Designing an antibody Fv against YjcQ

The surface this binder covers on YjcQ, a protein from Bacilli, takes in part of a helix, short strands and the neighbouring loops. It mixes charged side chains, aromatic rings and exposed backbone. Every structure and binding outcome here is computed, not measured.

Target sequence: MDKKKLRYAILKEVDKGNLLLDEKDFEVDQKNFDAQVKFLVEEGYLKGLFKGDGRLWFNEHTVRLTEAGEDYLSENSTFNKTYTGLKEIRDWLKL

Starting design: VH: QVQLVQSGAEVKKPGASVKVSCKASGYTFTDSRMVWVRQAPGQGLEWMGDLVVSNGKTFYSENFKGRVTMTRDTSTSTVYMELSSLRSEDTAVYYCARTTDPPLGFSHWGQGTLVTVSS VL: DIQMTQSPSSLSASVGDRVTITCQASQDIDNDLSWYQQKPGKAPKLLIYYAKKLQDGVPSRFSGSGSGQDYTLTISSLQPEDFATYYCLQDYDDPKTFGQGTKLEIK

Computed backbone of the complex, before any changes:
């Protein structure tokens, strides 16, 4: 699993207005998904997730990208050329 | 100025229930999470559970599973913690505390509510 | 459950002393640790969050350090108002757990 691709996909889906996300949406295991979400929150790319049961959870009322998160998407625009959304996410993460 | 004001002390008999209130002011109530922590006399601190104010989601300690219920009333900016089937070991000071999502520590605490359970 | 073990359970110190209090987690908690001060009859007060970040309004003589399983609270020059009980808290996994506390007394 490519960590940078998963991070991009998570941020991109939030940017598109997909605010209730979990590991099943990205067809990855929970441990890997949670690690990338924690990274994105700790580095200041995402805000508004809540913690419970040892996890960060998406909350459709409060989740948003920060300015840094938006900048991350702009700086990684090469992924945008091949990223087609969640429908083909498993194949895209393998590229 | 953030303030959390709790309801007054309570004396209960074993088997009863208690409902403690925590009224918040000085911040946007729905932007935070409310935590409940208790402290038995002369003892340390014990986490009871969290309530995410914006959506009402709760996370309870297994030590209180089935006995604790946390609710909120956004119209009065108040959170409630109800503990049922009380026993003498539930005698404690009960605190509400504010944190954020993601949590940045329990930044503000209520004054505490003493609940005494005696026969 | 993650156990948090504080050391020492109590200590006596004089004004001006450098004091260290440690907290050991039973597993790696990835800096999801905070420190609280509590005086008798009062609610706890947040001092440090994310292992080392100083809460607003807390004097700079308080600092936090550590990573993984081992965390330290340091008071660089003890003041009369610092005599209290200190608790660590892990918020890495539920149930959230406090250390048993460290009582700091005047010598």
């Amino acid at each position: 699993m490519d960590k940078k691709k998963l991070r991009y996909a998570i941020l991109k889906e939030v940017d598109k207005g997909n605010l209730l996300l979990d590991e099943k949406d990205f067809e990855v295991d929970q441990k890997n998904f949670d690690a990338q979400v924690k990274f994105l929150v700790e580095e200041g790319y995402l805000k508004g997730l809540f913690k419970g049961d040892g996890r960060l959870w998406f909350n459709e009322h409060t989740v948003r990208l920060t300015e840094a998160g938006e900048d991350y998407l702009s700086e990684n625009s090469t992924f945008n050329k091949t990223y087609t959304g969640l429908k083909e996410i498993r194949d895209w993460l393998k590229l | 100025q953030v303030q959390l004001v709790q309801s007054g002390a309570e004396v209960k008999k074993p088997g009863a229930s208690v409902k403690v209130s925590c009224k918040a002011s000085g911040y946007t109530f729905t932007d935070s999470r409310m935590v409940w922590v208790r402290q038995a006399p002369g003892q340390g601190l014990e986490w009871m559970g969290d309530l995410v104010v914006s959506n009402g989601k709760t996370f309870y300690s297994e030590n209180f599973k089935g006995r604790v219920t946390m609710t909120r009333d956004t119209s009065t900016s108040t959170v409630y913690m109800e503990l049922s089937s009380l026993r003498s070991e539930d005698t404690a000071v009960y605190y509400c505390a504010r944190t954020t999502d993601p949590p940045l520590g329990f930044s503000h605490w209520g004054q505490g509510t003493l609940v005494t359970v005696s026969s | 459950d993650i156990q948090m073990t504080q050391s020492p359970s109590s200590l006596s110190a004089s004004v001006g002393d450098r004091v260290t209090i440690t907290c050991q987690a039973s597993q790696d908690i990835d800096n999801d640790l905070s420190w609280y001060q509590q005086k008798p009859g009062k609610a706890p007060k947040l001092l440090i969050y994310y292992a080392k970040k100083l809460q607003d309004g807390v004097p700079s003589r308080f600092s936090g350090s550590g990573s993984g399983q081992d965390y330290t609270l340091t008071i660089s020059s003890l003041q009369p108002e610092d005599f209290a009980t200190y608790y660590c808290l892990q918020d890495y996994d539920d149930p959230k757990t406090f250390g048993q506390g460290t009582k700091l007394e005047i010598k």

Numbering runs sequentially along each chain. Binder residues are marked VH or VL, and unmarked residues belong to the target. Each variant is built on the incumbent, the best design so far, and compared with it.

Relative to the starting design, is the variant with VH Lys57Met, VH Phe59Leu and VH Pro102Met a tighter or a looser binder?

Prediction: Looser. Originally VH Lys57 and VH Phe59, in CDR-H2, both lean on Phe50, and the ring also covers Gly52 and Asp53. VH Pro102, in CDR-H3, only grazes Val41 and Leu49. The variant cannot be placed reliably, so its contacts offer no explanation.

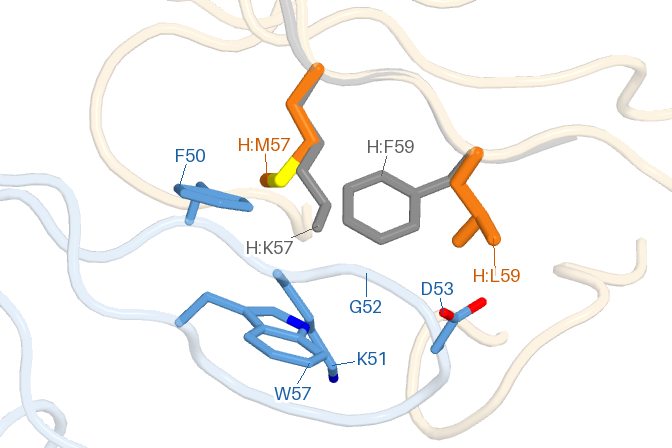
VH Phe59Leu and VH Lys57Met, laid onto the earlier design's pose near Phe50, Gly52 and Asp53, with old side chains gray, new ones orange and target residues blue. Dashes in these pictures mark polar contacts in a single prediction; the text follows the consensus of the predictions, so the two can differ.

Would you expect VH Ser54Thr, VH Asn55Ser and VL Asp32Glu to loosen the binder's hold?

Prediction: Yes, it loosens. In the incumbent, VH Ser54 hydrogen-bonds to Asn59, VH Asn55 sits at the fringe, and VL Asp32, in CDR-L1, forms salt bridges with Lys38 and Lys51. These conservative substitutions might upset that polar geometry, but the variant's placement is too uncertain to tell.

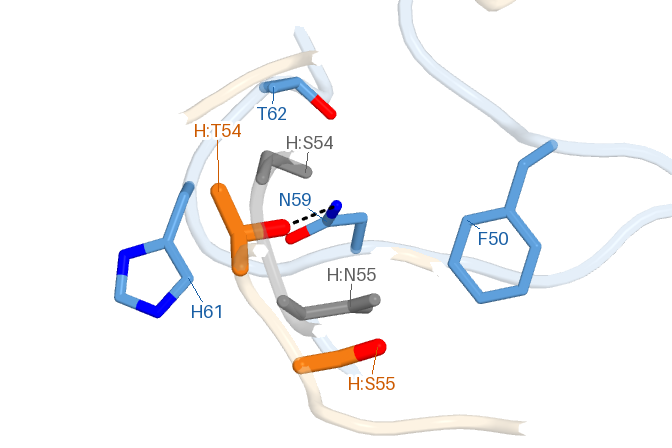
VH Ser54Thr and VH Asn55Ser near Phe50, Asn59 and His61.

In your opinion, does VH Pro102Tyr push affinity up or down?

Prediction: Up, by a large margin. Where proline hardly reached the target, tyrosine nestles against Lys38, Val41, Lys51 and Leu56, and its backbone hydrogen-bonds to that of Leu49. VH Asp101 also gains a bond to the Gly48 backbone. The ring probably fills an unused patch of aliphatic surface, while removing proline frees a backbone NH. This variant becomes the incumbent.

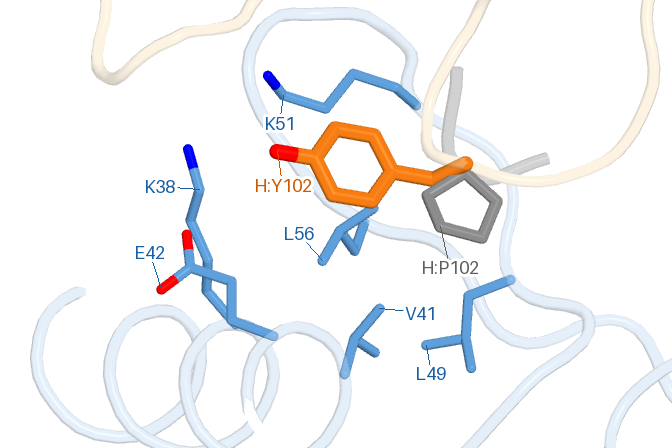
VH Pro102Tyr among Lys38, Val41, Leu49, Lys51 and Leu56.

Are VH Arg33Gln and VH Lys57Arg, together, gain-of-affinity substitutions?

Prediction: Yes, affinity improves. The contacts stay the same and do not explain why. In CDR-H1, glutamine rests on Phe50 and bonds to the Lys51 backbone just as arginine did, and VH Arg57 lies against Trp57 as lysine did. Shedding a positive charge near Lys51 could help, as could setting a flat guanidinium beside an indole. Both substitutions are carried forward.

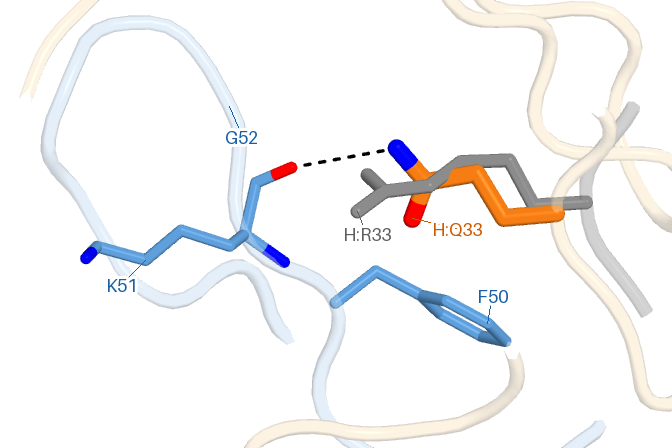
VH Arg33Gln beside Phe50, Lys51 and Gly52.

Would VH Arg57Gly with VL Asp94Asn be a step backward?

Prediction: Yes, binding worsens greatly. Glycine has no side chain to lay against Trp57. In CDR-L3, VL Asp94 touched Asp53 and hydrogen-bonded to its backbone, whereas asparagine merely brushes it. Relieving the like-charge pairing apparently does not make up for the two lost contacts.

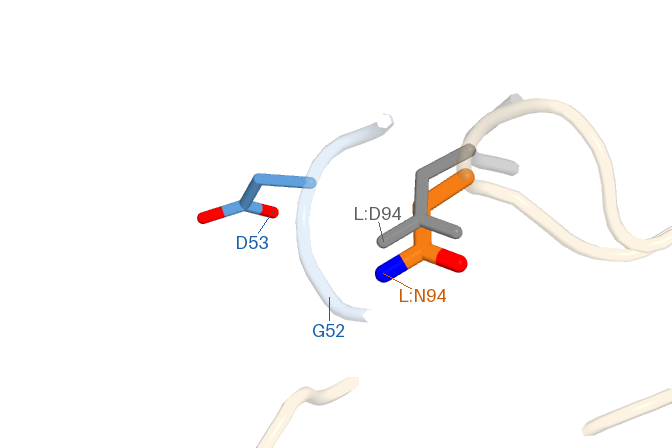
VL Asp94Asn near Gly52 and Asp53.

Is the variant with VH Phe59Val and VH Thr100Ile tighter or looser than the incumbent?

Prediction: Looser. VH Phe59 spans Gly52, Asp53 and Trp57, but valine only just reaches Asp53. Isoleucine in CDR-H3 skims Phe50, as threonine did. The lost ring is the likelier cause, since a flat face fits well over a glycine-containing stretch.

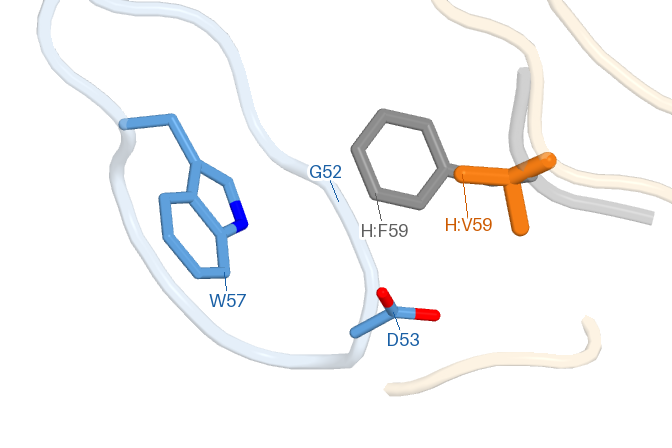
VH Phe59Val with Gly52, Asp53 and Trp57.

Would you expect VH Ser54Gln and VL Asp94Gly to weaken the hold on the target?

Prediction: Yes, it loosens a great deal. The longer glutamine stays against His61 and moves its hydrogen bond there from Asn59. Glycine loses the grip on Asp53 altogether. Either change could be responsible.

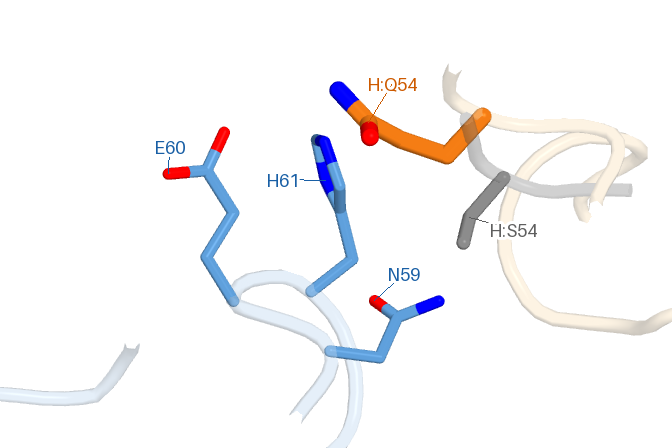
VH Ser54Gln near Asn59, Glu60 and His61.

Which way do VH Asp31Arg and VL Asp91Thr push affinity?

Prediction: Neither direction, it seems. Arginine in CDR-H1 makes fuller contact with Thr62 but approaches the like-charged Arg64, effects that may cancel. Threonine in CDR-L3 keeps the hydrogen bond to Lys51, which comes from the binder's backbone. The incumbent stays.

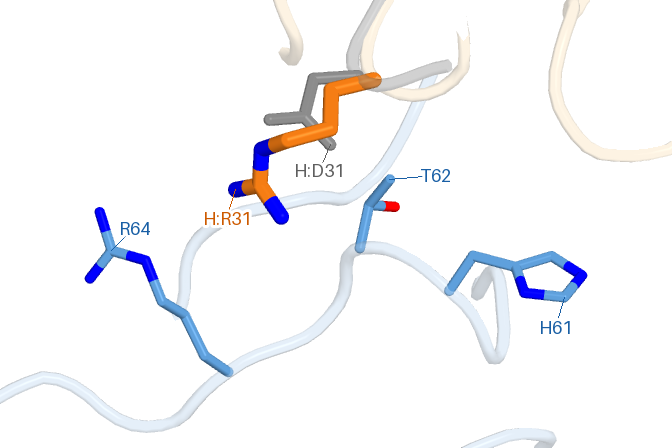
VH Asp31Arg near His61, Thr62 and Arg64.

Does combining VH Pro103Gly, VH Leu104Ser and VL Asn31Tyr bring a gain of affinity?

Prediction: Yes, affinity improves. None of the old residues holds steady contact. Glycine now lightly touches Leu49, Lys51 and Leu56, tyrosine in CDR-L1 grazes Lys38 and Glu42, and serine stays clear.

Nearby, VH Asp101 and VH Tyr102 both settle against Lys47, the latter leaving Lys38, and VH Asp101 now bonds to Gly48 backbone to backbone. A more flexible CDR-H3 may allow this shift, though no substitution can be credited alone. All three join the incumbent.

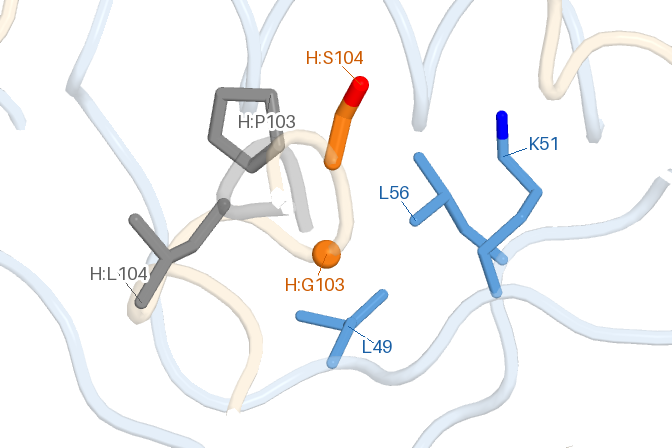
VH Pro103Gly and VH Leu104Ser near Leu49, Lys51 and Leu56.

Would VH Phe59His, VH Tyr102Phe and VL Asp94Asn set the binder back?

Prediction: Yes, binding worsens. Phenylalanine keeps the tyrosine's contacts with Val41, Leu46 and Lys47 and adds Gly44 and Thr66. However, histidine only skims Gly52 and Asp53, both it and VH Arg57 lose Trp57, and asparagine lets go of Asp53. These losses seem a likelier cause than the missing hydroxyl.

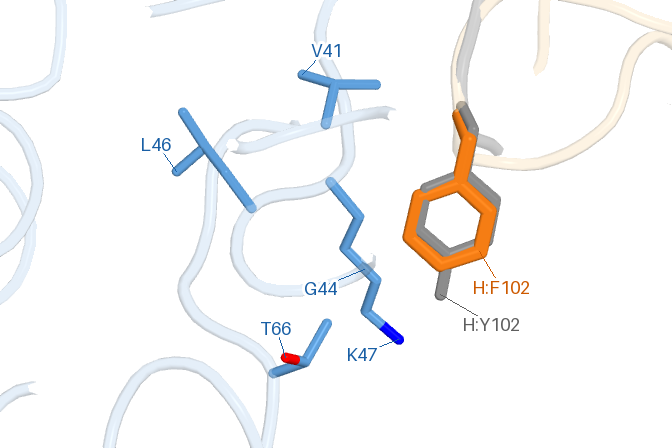
VH Tyr102Phe among Val41, Gly44, Leu46, Lys47 and Thr66.

Relative to the incumbent, does the variant with VL Tyr50Trp and VL Asp94Asn bind more tightly or more loosely?

Prediction: More loosely. The larger ring in CDR-L2 reaches Val41 as well as Glu42, and new links appear elsewhere, including a salt bridge from VH Asp101 to Arg64. Yet VL Lys53 loses its contact and hydrogen bond with Glu42, and asparagine again lacks the bond to the Asp53 backbone. Those losses may outweigh the additions.

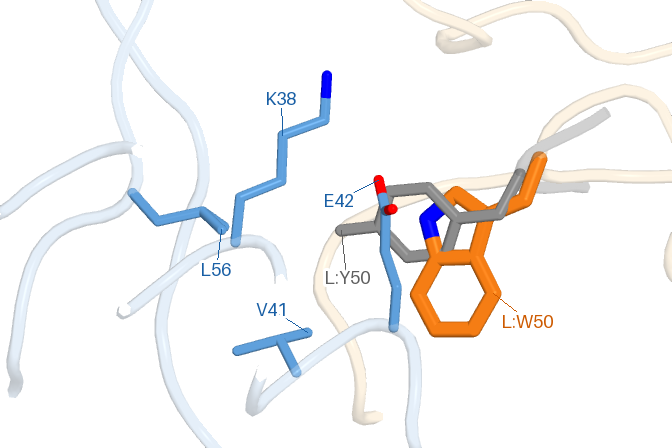
VL Tyr50Trp beside Val41 and Glu42.

Would you expect VL Asp32Gln to loosen the hold?

Prediction: Yes, sharply. The aspartate forms salt bridges with both Lys38 and Lys51, while neutral glutamine manages only a hydrogen bond to Lys51. CDR-H3 also slips from Lys47 and Gly48, although CDR-H2 gains contact with Phe50. As this substitution stands alone, it is good evidence that a negative charge suits this spot, despite the nearby Glu42.

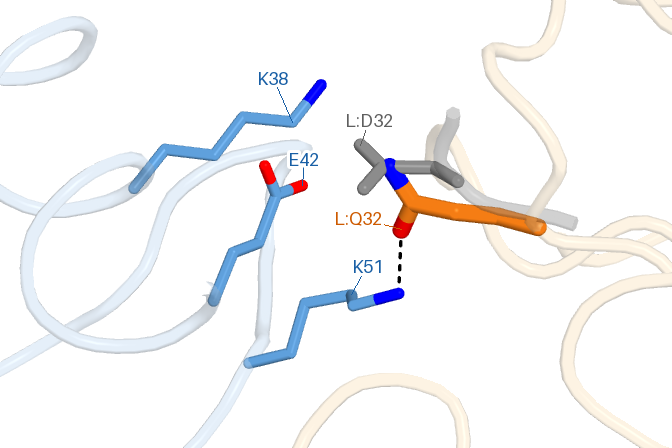
VL Asp32Gln with Lys38, Glu42 and Lys51.

Do VH Asn55Arg and VH Gly103Asn move affinity up or down?

Prediction: Down, a long way. Arginine turns a faint contact with Asn59 into a salt bridge with Glu60. Asparagine, though, loses the glycine's light contacts, and CDR-H3 leaves Lys47 and Gly48 as VH Tyr102 shifts toward Lys51 and Leu56. The loop's fit may depend on glycine, and an exposed salt bridge may be poor compensation.

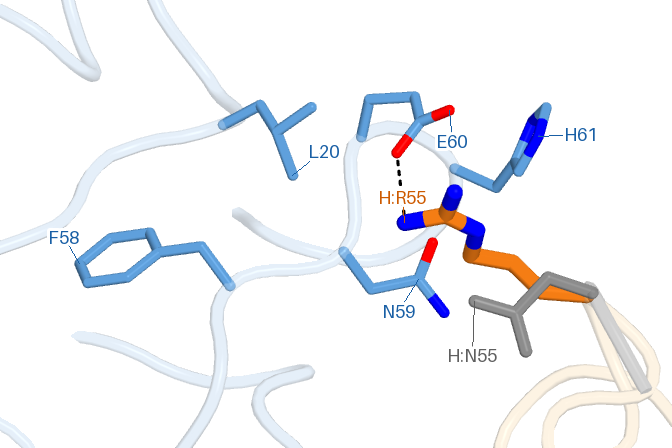
VH Asn55Arg near Asn59, Glu60 and His61.

Are VL Tyr50Arg and VL Asp94Tyr a gain-of-affinity pair?

Prediction: No, they greatly reduce affinity. They replace the ring lying against Glu42 and the aspartate bonded to the Asp53 backbone. Arginine could in principle pair with Glu42, but no dependable binding geometry emerges, so the cause remains unresolved.

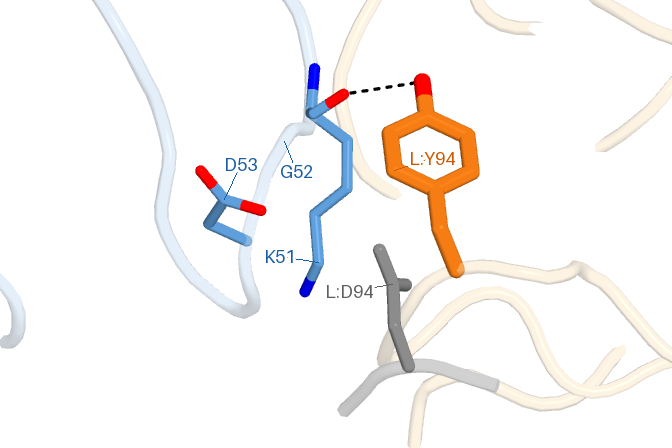
VL Asp94Tyr near Lys51, Gly52 and Asp53.

Would VH Asp101Phe with VL Asp30Tyr be a step backward?

Prediction: Yes, a large one. VH Asp101 lay against Lys47 and bonded to Gly48, while VL Asp30, in CDR-L1, held Lys38 by a salt bridge and a backbone hydrogen bond. Neither new ring finds a lasting contact, and VH Tyr102 moves from Lys47 toward Lys38 and Glu42. Small acidic residues appear to suit these lysine-flanked sites better than bulky aromatics.

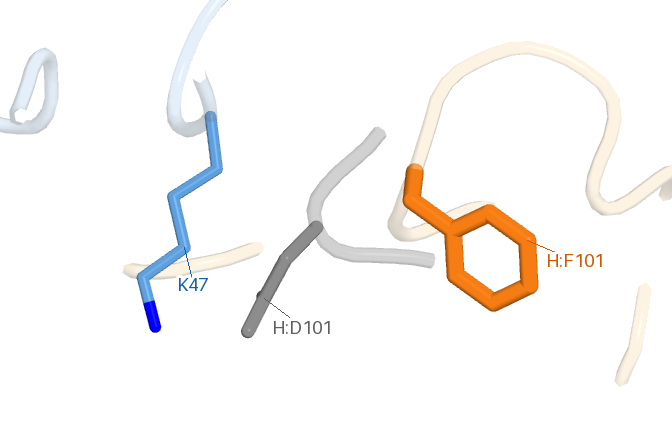
VH Asp101Phe near Lys47.

Is the variant with VH Asp31Glu, VH Arg57Ile and VL Asp30His a tighter or a looser binder?

Prediction: Looser. Glutamate reaches Thr62 more fully than aspartate did, but isoleucine falls away from Trp57. Histidine keeps the backbone hydrogen bond to Lys38 and forfeits the salt bridge. Both losses echo earlier variants, though their shares cannot be separated.

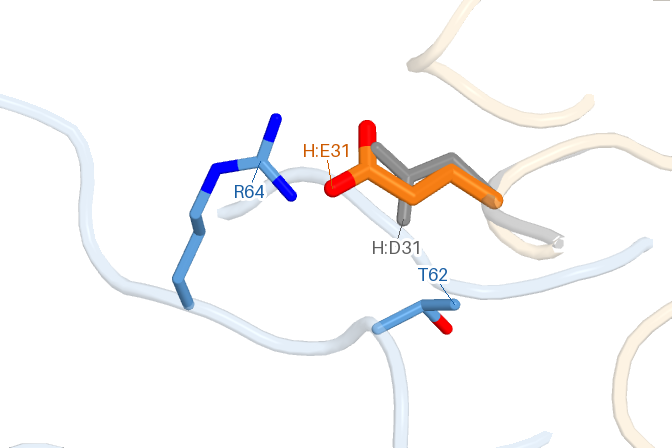
VH Asp31Glu near Thr62 and Arg64.

The best design overall carries VH Arg33Gln, VH Lys57Arg, VH Pro102Tyr, VH Pro103Gly, VH Leu104Ser and VL Asn31Tyr. It is predicted to bind far better than the starting design, with a confidently modelled interface.

Final design: VH: QVQLVQSGAEVKKPGASVKVSCKASGYTFTDSQMVWVRQAPGQGLEWMGDLVVSNGRTFYSENFKGRVTMTRDTSTSTVYMELSSLRSEDTAVYYCARTTDYGSGFSHWGQGTLVTVSS VL: DIQMTQSPSSLSASVGDRVTITCQASQDIDYDLSWYQQKPGKAPKLLIYYAKKLQDGVPSRFSGSGSGQDYTLTISSLQPEDFATYYCLQDYDDPKTFGQGTKLEIK

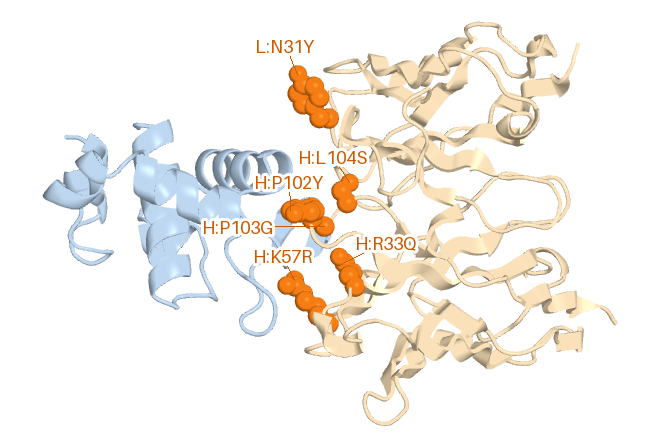
The whole final complex, with the target pale blue, the binder pale orange and side chains that differ from the start as orange spheres.

What does this target want from a binder?

The predictions most clearly favor an aromatic ring at VH 102, against Val41, Leu46 and Lys47, and aspartate at VL 32, between Lys38 and Lys51. Each is supported by a single substitution.

With less certainty, because substitutions came in groups, they favor aspartate at VL 30 for Lys38, at VL 94 for the Asp53 backbone and at VH 101 beside Lys47, with flexible glycine at VH 103. Along the strands and loops, they favor glutamine at VH 33 for Phe50 and the Lys51 backbone, a small serine at VH 54 for Asn59, long arginine at VH 57 for Trp57, and phenylalanine at VH 59 over Gly52 and Asp53. VL Tyr50 and VL Lys53 cover Glu42.

The predictions argue against neutralizing the aspartates that hold Lys38, shrinking the side chains beside Trp57, or disturbing CDR-H3 for a peripheral salt bridge. They also caution against removing VL Asp94 merely because it faces another acid: every variant that replaces it, always alongside other substitutions, is predicted to bind worse.